Mutations in an antibody Fv modelled against a carboxymuconolactone decarboxylase family protein

The site on this target, a carboxymuconolactone decarboxylase family protein from the Terrabacteria group, posed a mixed chemical problem. Aromatic and proline rings lay among charged side chains and loop backbone, so a binder had to cover nonpolar surface without stranding polar groups. All structures and binding effects reported here were computed, and none was measured.

Target sequence: MEFEFTREEMKQATPALAEYNQNVLWDEMWERPGLSKRDRSLITLAYVISVGRPGPIEFHIPFGLHNGLTKEEISEVITHMAFYAGFPAASNASIIAADVLGEE

Starting Fv: VH: EVQLVESGGGLVKPGGSLRLSCAASGFTVDESTMHWVRQAPGKGLEWVSSIAIFGAGTYYADSVKGRFTISRDNSGNSLFLQMNSLRVEDTAVYYCAREAYVYNGFDYYPTNFNWGQGTLVTVSS VL: QSVLTQTPSASGTPGQRVTISCSGSRSNIDADFDYWFQQFPGAAPQLLIYRGTNRASGVPARFSGSKSDTSASLAISGLRSEDEAHYYCAAKLKRTKKRVFGGGTKVTVL

A model of the two together, with the target as the first chain:
């Protein structure tokens, strides 16, 4: 995975956080065998939909596809989360999904 | 050192087809938003098409929708533009471009935009 | 329908400050103005500013960007002859995620 997960400003202001983000979250936690990357994406999508920040949702929808989720499954996750995180959170995620997944 | 090298340009008659290629190095194409941008002689920049990270979606300018298809080959680290039903107004230098994103767990945003040197497409009878 | 408008030209003498503007055609244009590019004759564009205000690596501090919901500006302070080029703004339309460019501004150093 060659995606950039840490800004230079993070490395300077909070070096331990930047190390944990790269070396533990991405290089270790996402690589643990106890759950597949697909299952980790499902859990992470439920979390980011509940929080409602656009950036994490915009990233984790395509990353979920990369990890083996289908567009249909992402739609089901968003629908499911309406009943746990609320309809405003699910509606926010739905609009972001429409933008990120495009027509093709 | 990010590099983008376009190829496949040339002279073609109206109604014809061309396939442009962009060979990338110094980054993984699947992990960037990739673009085709064209510039007609003596004119400004015009966005043509994009493909999102991990192949999530493709996007086209109205002027090319239905005629052009953007794609990538992750094993060859390459971007393509299939151009069909070419018109004289499609004459331009075509640039491959890479838009780099950062995701820090909180924000997801672009931090860089790299250009190739372009390949000339001329559509004339 | 969105249209980005740039002034077609700007000029100054060495040492002066030149400001280039880029705006949407209507006040309700919902666009994220994010990039400024510099293009010398016969060359590909090069990134100057990303996220509206951040200088790309290697770009001198005399280049600065600013933006609002409806417009973006590029300022060149301490103008030099090497700054003579075409400058393009770019935005992403929030609703469609389509990329749009301004028409370009030719900066001339007198």
């Amino acid at each position: 995975m060659e995606f950039e997960f840490t800004r230079e400003e993070m490395k300077q202001a909070t070096p331990a956080l930047a190390e944990y983000n790269q070396n533990v979250l991405w290089d270790e936690m996402w690589e643990r065998p106890g759950l597949s990357k697909r299952d980790r994406s499902l859990i992470t999508l439920a979390y980011v939909i509940s929080v409602g920040r656009p950036g994490p949702i915009e990233f984790h929808i395509p990353f979920g596809l990369h990890n083996g989720l289908t567009k249909e499954e992402i739609s089901e996750v968003i629908t499911h989360m309406a009943f746990y995180a609320g309809f405003p959170a699910a509606s926010n995620a739905s609009i972001i999904a429409a933008d990120v997944l495009g027509e093709e | 050192e990010v590099q983008l090298v376009e190829s496949g340009g040339g002279l073609v008659k109206p109604g014809g087809s061309l396939r442009l290629s962009c060979a990338a190095s110094g980054f993984t194409v699947d992990e960037s938003t990739m673009h085709w941008v064209r510039q007609a002689p003596g004119k400004g920049l015009e966005w043509v098409s994009s493909i999102a990270i991990f192949g999530a979606g493709t996007y086209y300018a109205d002027s090319v929708k239905g005629r052009f298809t953007i794609s990538r080959d992750n094993s060859g680290n390459s971007l393509f533009l299939q151009m069909n039903s070419l018109r004289v107004e499609d004459t331009a230098v075509y640039y491959c471009a890479r838009e780099a994103y950062v995701y820090n767990g909180f924000d997801y945003y672009p931090t860089n935009f790299n250009w190739g040197q372009g390949t000339l497409v001329t559509v004339s009878s | 329908q969105s249209v980005l408008t740039q002034t077609p030209s700007a000029s100054g003498t060495p040492g002066q400050r030149v400001t280039i503007s880029c705006s949407g055609s209507r006040s309700n244009i919902d666009a994220d103005f994010d990039y400024w590019f510099q293009q010398f004759p016969g060359a590909a564009p090069q990134l100057l500013i990303y996220r509206g205000t951040n200088r790309a690596s290697g770009v001198p501090a005399r280049f600065s960007g600013s933006k609002s919901d409806t417009s973006a500006s590029l300022a060149i302070s301490g103008l030099r002859s090497e700054d003579e080029a075409h400058y393009y703004c770019a935005a992403k339309l929030k609703r469609t995620k389509k990329r749009v460019f301004g028409g370009g501004t030719k900066v001339t150093v007198l």

Residues are numbered sequentially along each chain, not by an antibody convention. Each trial was compared with the parent sequence, meaning the best design at that point.

1. Light-chain K97E reversed the charge of a CDR-L3 lysine that lay against target Asp99. Predicted binding was essentially unaffected, and the parent sequence was kept. The glutamate only grazed target Asp99 and Val100, while heavy-chain Asp30 gained a hydrogen bond to target His66. The lysine contact probably contributed little, or its loss was offset elsewhere.

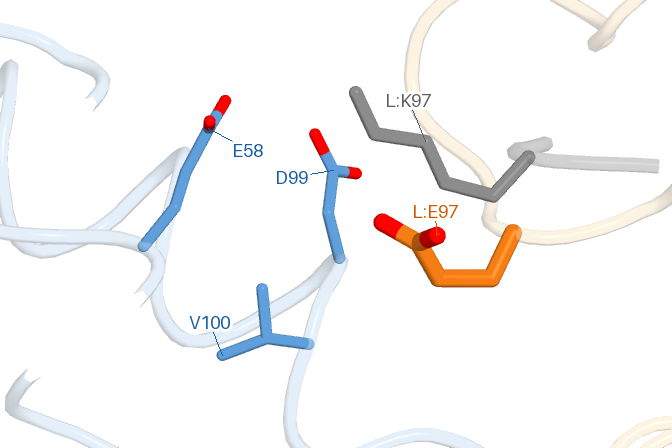
Light-chain K97E near target Glu58, Asp99 and Val100, with the old side chain gray, the new one orange and target residues blue. Dashes in these pictures mark polar contacts in a single prediction; the text goes by what most predictions agree on, which may be fewer bonds.

2. Heavy-chain Y103A truncated a CDR-H3 tyrosine that packed against target Phe3, Phe5, Trp26, Pro56, Phe59 and His60. It also hydrogen-bonded to His60 and, backbone to backbone, to Glu4. With Y103A installed, the Fv was predicted to be a far inferior binder, and the mutation was dropped. No reliable pose emerged. A methyl group presumably could not fill the aromatic pocket that the ring had occupied.

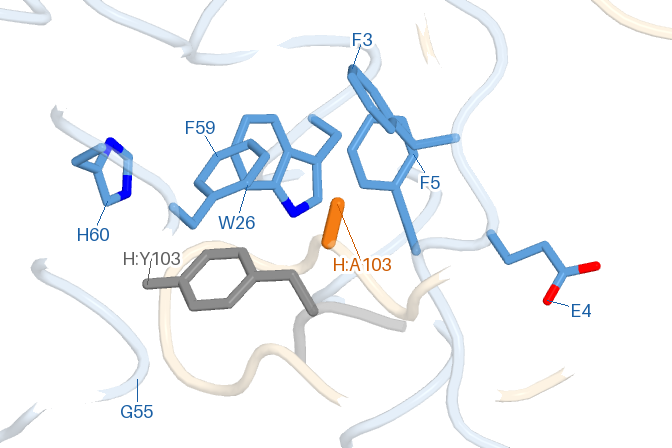
Heavy-chain Y103A among target Phe3, Glu4, Phe5, Trp26, Gly55, Phe59 and His60.

3. Heavy-chain I53L moved the branch point of a CDR-H2 side chain that rested on target Pro62. The change did not appreciably alter predicted affinity and was not retained. Leucine packed against target Phe3 instead, and heavy-chain Phe54 reached target Phe59, but heavy-chain Tyr59 and Tyr103 lost hydrogen bonds. Gains and losses may have cancelled.

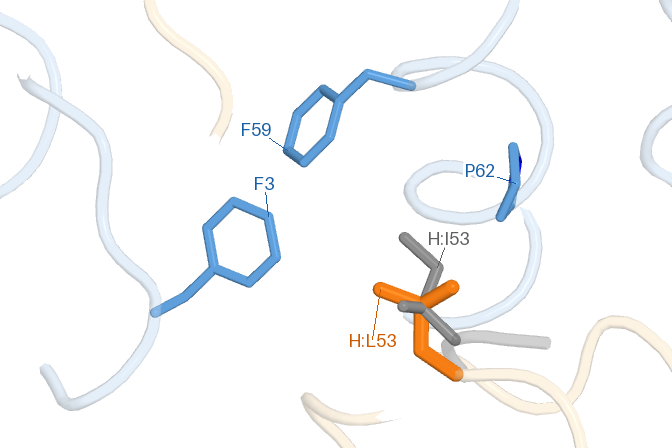
Heavy-chain I53L beside target Phe3, Phe59 and Pro62.

4. Heavy-chain F54M replaced a CDR-H2 ring that contacted target Pro62, Phe63 and His66. After F54M, the Fv showed a large loss in predicted affinity, and the parent sequence stood. The variant could not be placed with confidence. Methionine is hydrophobic but flexible, and it probably lacked the flat face needed against these target rings.

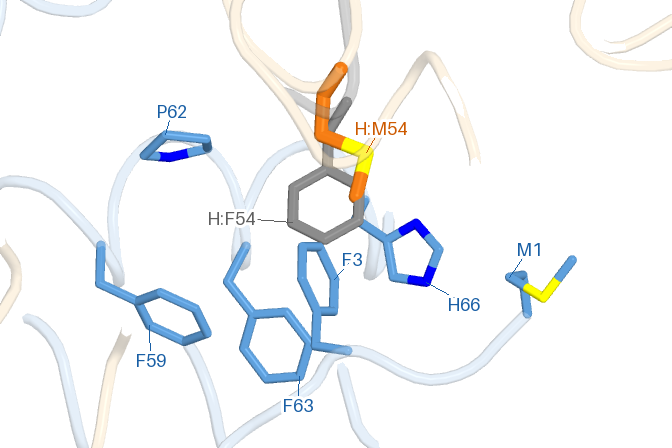
Heavy-chain F54M with target Met1, Phe3, Phe59, Pro62, Phe63 and His66.

5. Heavy-chain F106W enlarged a CDR-H3 residue that packed against target Arg53 and hydrogen-bonded to it through the binder's backbone. Predicted binding improved, and this variant became the parent sequence. Tryptophan kept both interactions and added no new partner. Its broader, electron-rich ring may have made a better cation–π surface for the arginine.

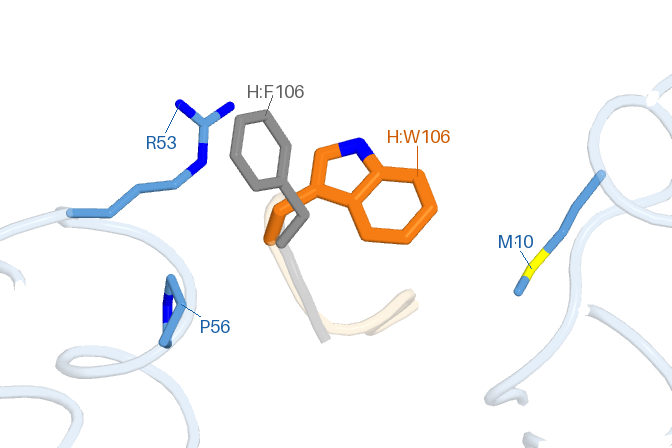
Heavy-chain F106W near target Met10, Arg53 and Pro56.

6. Heavy-chain T111Y put an aromatic ring in place of a CDR-H3 threonine that lay against target Arg7. With T111Y installed, the Fv was modelled as a superior binder, and the mutation was carried forward. Tyrosine contacted both target Arg7 and Glu4, so its longer reach plausibly helped. CDR-H2 also shifted, which complicated the attribution. Heavy-chain Phe54 gained target Phe59 and heavy-chain Ala56 formed a backbone hydrogen bond with target Gly102, whereas heavy-chain Ile53 left target Pro62 and heavy-chain Tyr59 lost its bonds to target Asp99 and Val100.

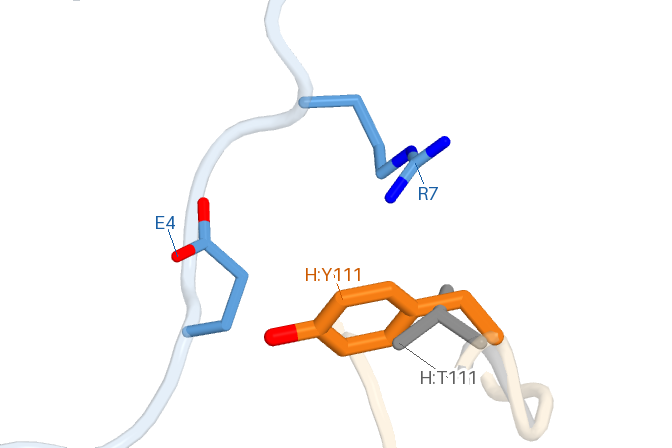
Heavy-chain T111Y beside target Glu4 and Arg7.

7. Heavy-chain F54Y added a hydroxyl to the ring that now touched target Met1, Phe59, Pro62, Phe63 and His66. The change sharply decreased predicted affinity and was discarded. No dependable pose was found. The hydroxyl may have been crowded or buried without a partner. Together with F54M, this suggested a patch that required both a ring and a compact, nonpolar edge.

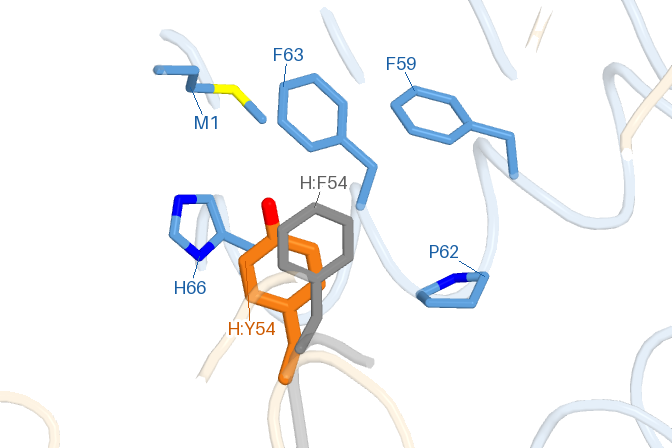
Heavy-chain F54Y, laid onto the earlier design's pose, with target Met1, Phe59, Pro62, Phe63 and His66.

8. Heavy-chain I53L and T58I were introduced together in CDR-H2, where Ile53 now packed against target Phe3 and Thr58 skimmed target Glu103 and Glu104. The Fv showed a gain in predicted affinity over the parent sequence, and both mutations were adopted. Leu53 lightly touched target Phe3 and Pro62, Ile58 made no persistent contact, and heavy-chain Phe54 gained target Phe3. The benefit may have come from resettling the loop around Phe54. I53L alone had been neutral in an earlier background and T58I was never tried alone, so neither could be credited.

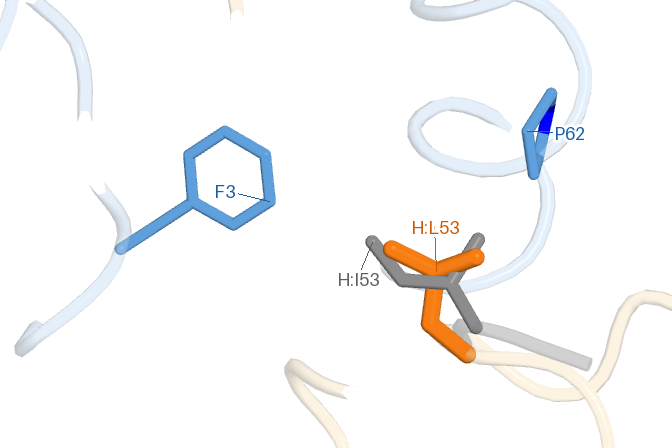
Heavy-chain I53L beside target Phe3 and Pro62.

9. Heavy-chain Y103W and Y111H altered the tyrosine in the target's aromatic pocket and the tyrosine resting on target Glu4. Predicted binding suffered severely, and the parent sequence was retained. The complex had no trustworthy pose. Tryptophan may have been too bulky for the pocket, although the histidine could also have contributed.

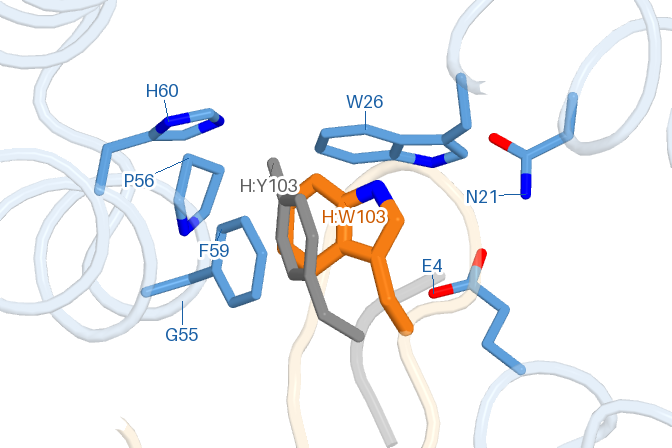
Heavy-chain Y103W among target Glu4, Asn21, Trp26, Gly55, Pro56, Phe59 and His60.

10. Heavy-chain G105A added a methyl to a CDR-H3 glycine that brushed target Pro56, while heavy-chain Y111T removed the ring lying on target Glu4. With both installed, the Fv was predicted to be a much poorer binder, and neither was kept. Its placement was uncertain. Earlier designs with Thr111 had docked, which suggested that alanine crowded the target or strained the loop, but the pair did not separate the two effects.

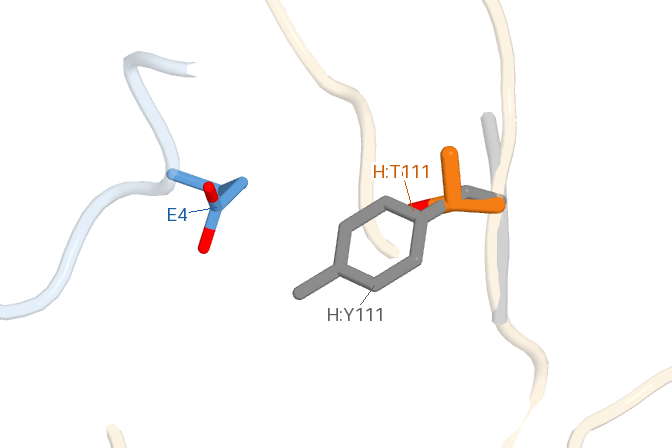
Heavy-chain Y111T, laid onto the earlier design's pose, beside target Glu4.

11. Heavy-chain G57D placed an acid at a CDR-H2 glycine that just reached target Gly102. The change greatly decreased predicted affinity and was rejected. Aspartate only grazed target Leu101. Heavy-chain Ala56 and Tyr59 lost their hydrogen bonds to the target Gly102 backbone, and heavy-chain Glu31 lost its bond to target Phe3. The loop may have needed glycine's flexibility, and a negative charge probably sat poorly near the target's acidic C-terminus.

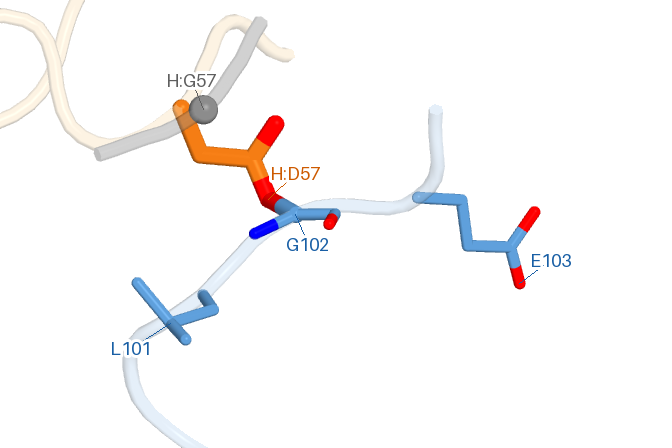
Heavy-chain G57D near target Leu101, Gly102 and Glu103.

12. Heavy-chain Y59F was combined with light-chain T96N. Tyr59 packed against target Gly102 and hydrogen-bonded to its backbone, while Thr96 in CDR-L3 had no lasting target contact. The Fv showed approximate parity in predicted affinity with the parent sequence, which remained in place. Phenylalanine kept the packing without the hydrogen bond, Asn96 stayed clear of the target, and heavy-chain Ala56 gained target Pro62. The hydroxyl therefore appeared dispensable in this combination.

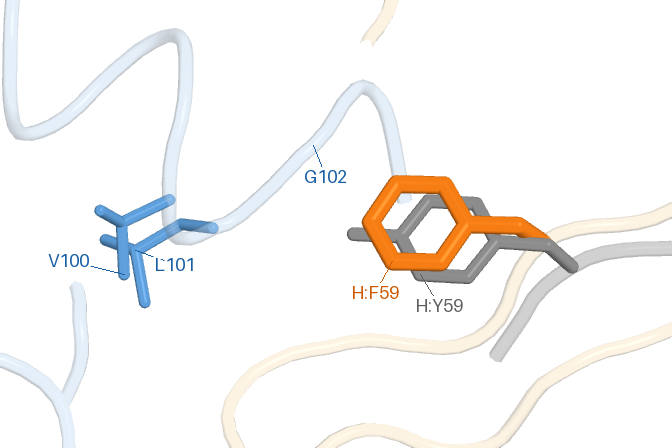
Heavy-chain Y59F beside target Val100, Leu101 and Gly102.

13. Light-chain T96N was tried alone, replacing the threonine that made no regular contact with the target. Predicted binding was about the same, and the mutation was not carried forward. Asparagine likewise found no partner, although light-chain Lys97 gained a hydrogen bond to the target Ala98 backbone. This made it less likely that T96N had masked an effect of Y59F in the previous trial.

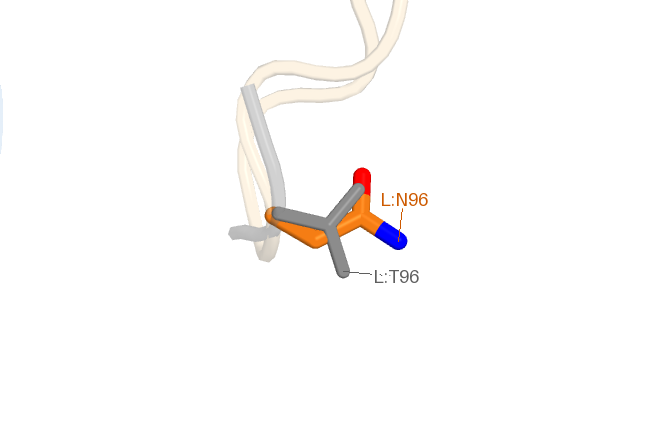
Light-chain T96N, with no target residue close enough to be drawn.

14. Heavy-chain Y109L replaced a CDR-H3 tyrosine that by now made only slight contact with target Arg7. With Y109L installed, the Fv was modelled as a markedly inferior binder, and the parent sequence was kept. Leucine touched Arg7 just as lightly. Elsewhere, heavy-chain Phe54 lost target Phe59 and heavy-chain Ala56 lost its bond to target Gly102, though other CDR-H2 contacts formed. The local contacts did not explain so large a loss; the ring may have supported the shape of CDR-H3.

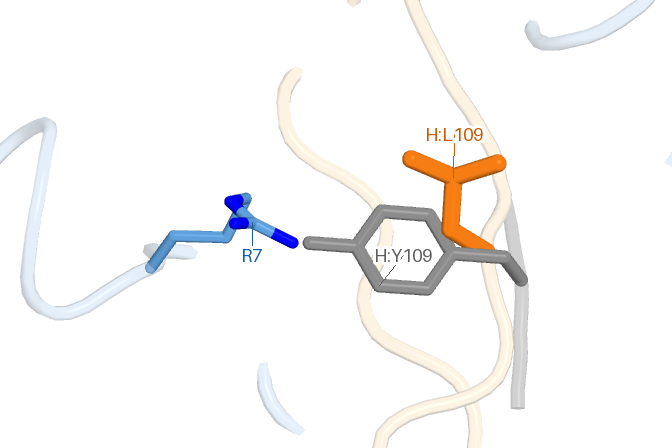
Heavy-chain Y109L beside target Arg7.

15. Heavy-chain E31G removed a CDR-H1 side chain that packed against target Met1 and Phe3 and hydrogen-bonded to the backbone of Glu2 and Phe3. The change decreased predicted affinity and was not adopted. Glycine made no sustained contact, so the loss probably reflected a looser hold on the target's N-terminus.

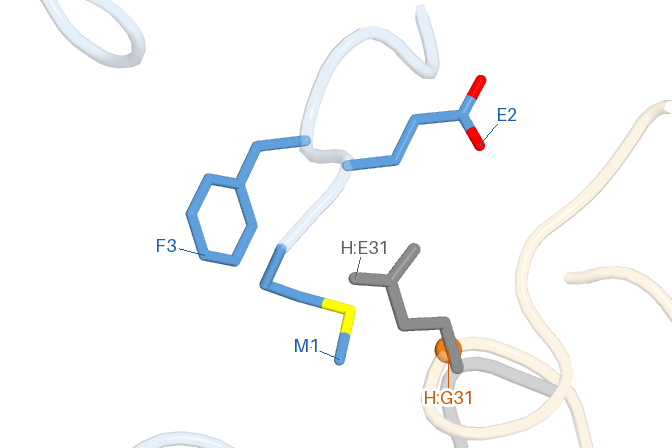
Heavy-chain E31G near target Met1, Glu2 and Phe3.

The best design overall came from trial 8 and carried heavy-chain F106W, T111Y, I53L and T58I. It was predicted to bind far better than the starting Fv, although its modelled interface was only moderately confident.

Final Fv: VH: EVQLVESGGGLVKPGGSLRLSCAASGFTVDESTMHWVRQAPGKGLEWVSSIALFGAGIYYADSVKGRFTISRDNSGNSLFLQMNSLRVEDTAVYYCAREAYVYNGWDYYPYNFNWGQGTLVTVSS VL: QSVLTQTPSASGTPGQRVTISCSGSRSNIDADFDYWFQQFPGAAPQLLIYRGTNRASGVPARFSGSKSDTSASLAISGLRSEDEAHYYCAAKLKRTKKRVFGGGTKVTVL

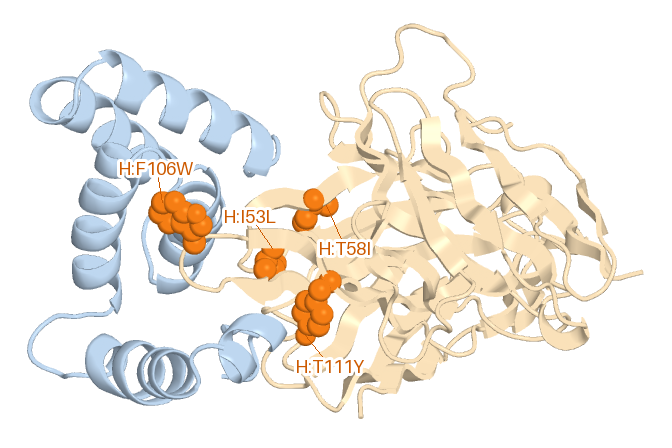
The whole final complex, with the target pale blue, the binder pale orange and side chains that differ from the start shown as orange spheres.

The predictions favored an interface carried by heavy-chain aromatic residues: Tyr103 in the pocket formed by target Phe3, Phe5, Trp26, Pro56, Phe59 and His60, and Phe54 on the patch around target Pro62, Phe63 and His66. Large rings were preferred at the margins, with heavy-chain Trp106 on target Arg53 and heavy-chain Tyr111 on target Glu4. Heavy-chain Glu31 supplied useful hydrogen bonds to the target's N-terminal backbone, and heavy-chain Leu53 and Ile58 were favored as a pair. Heavy-chain Asp107 formed a salt bridge with target Arg53 and heavy-chain Tyr108 covered target Gly55, Glu58 and Phe59, but neither was tested. Light-chain positions 96 and 97 and the heavy-chain Tyr59 hydroxyl appeared tolerant of change. In the heavy chain, the predictions argued against truncating Tyr103 or Glu31, replacing Phe54 with methionine or tyrosine, putting an acid at Gly57 or exchanging Tyr109 for leucine. Enlarging Tyr103 or Gly105 was also suspect, although each was tried only alongside a second mutation.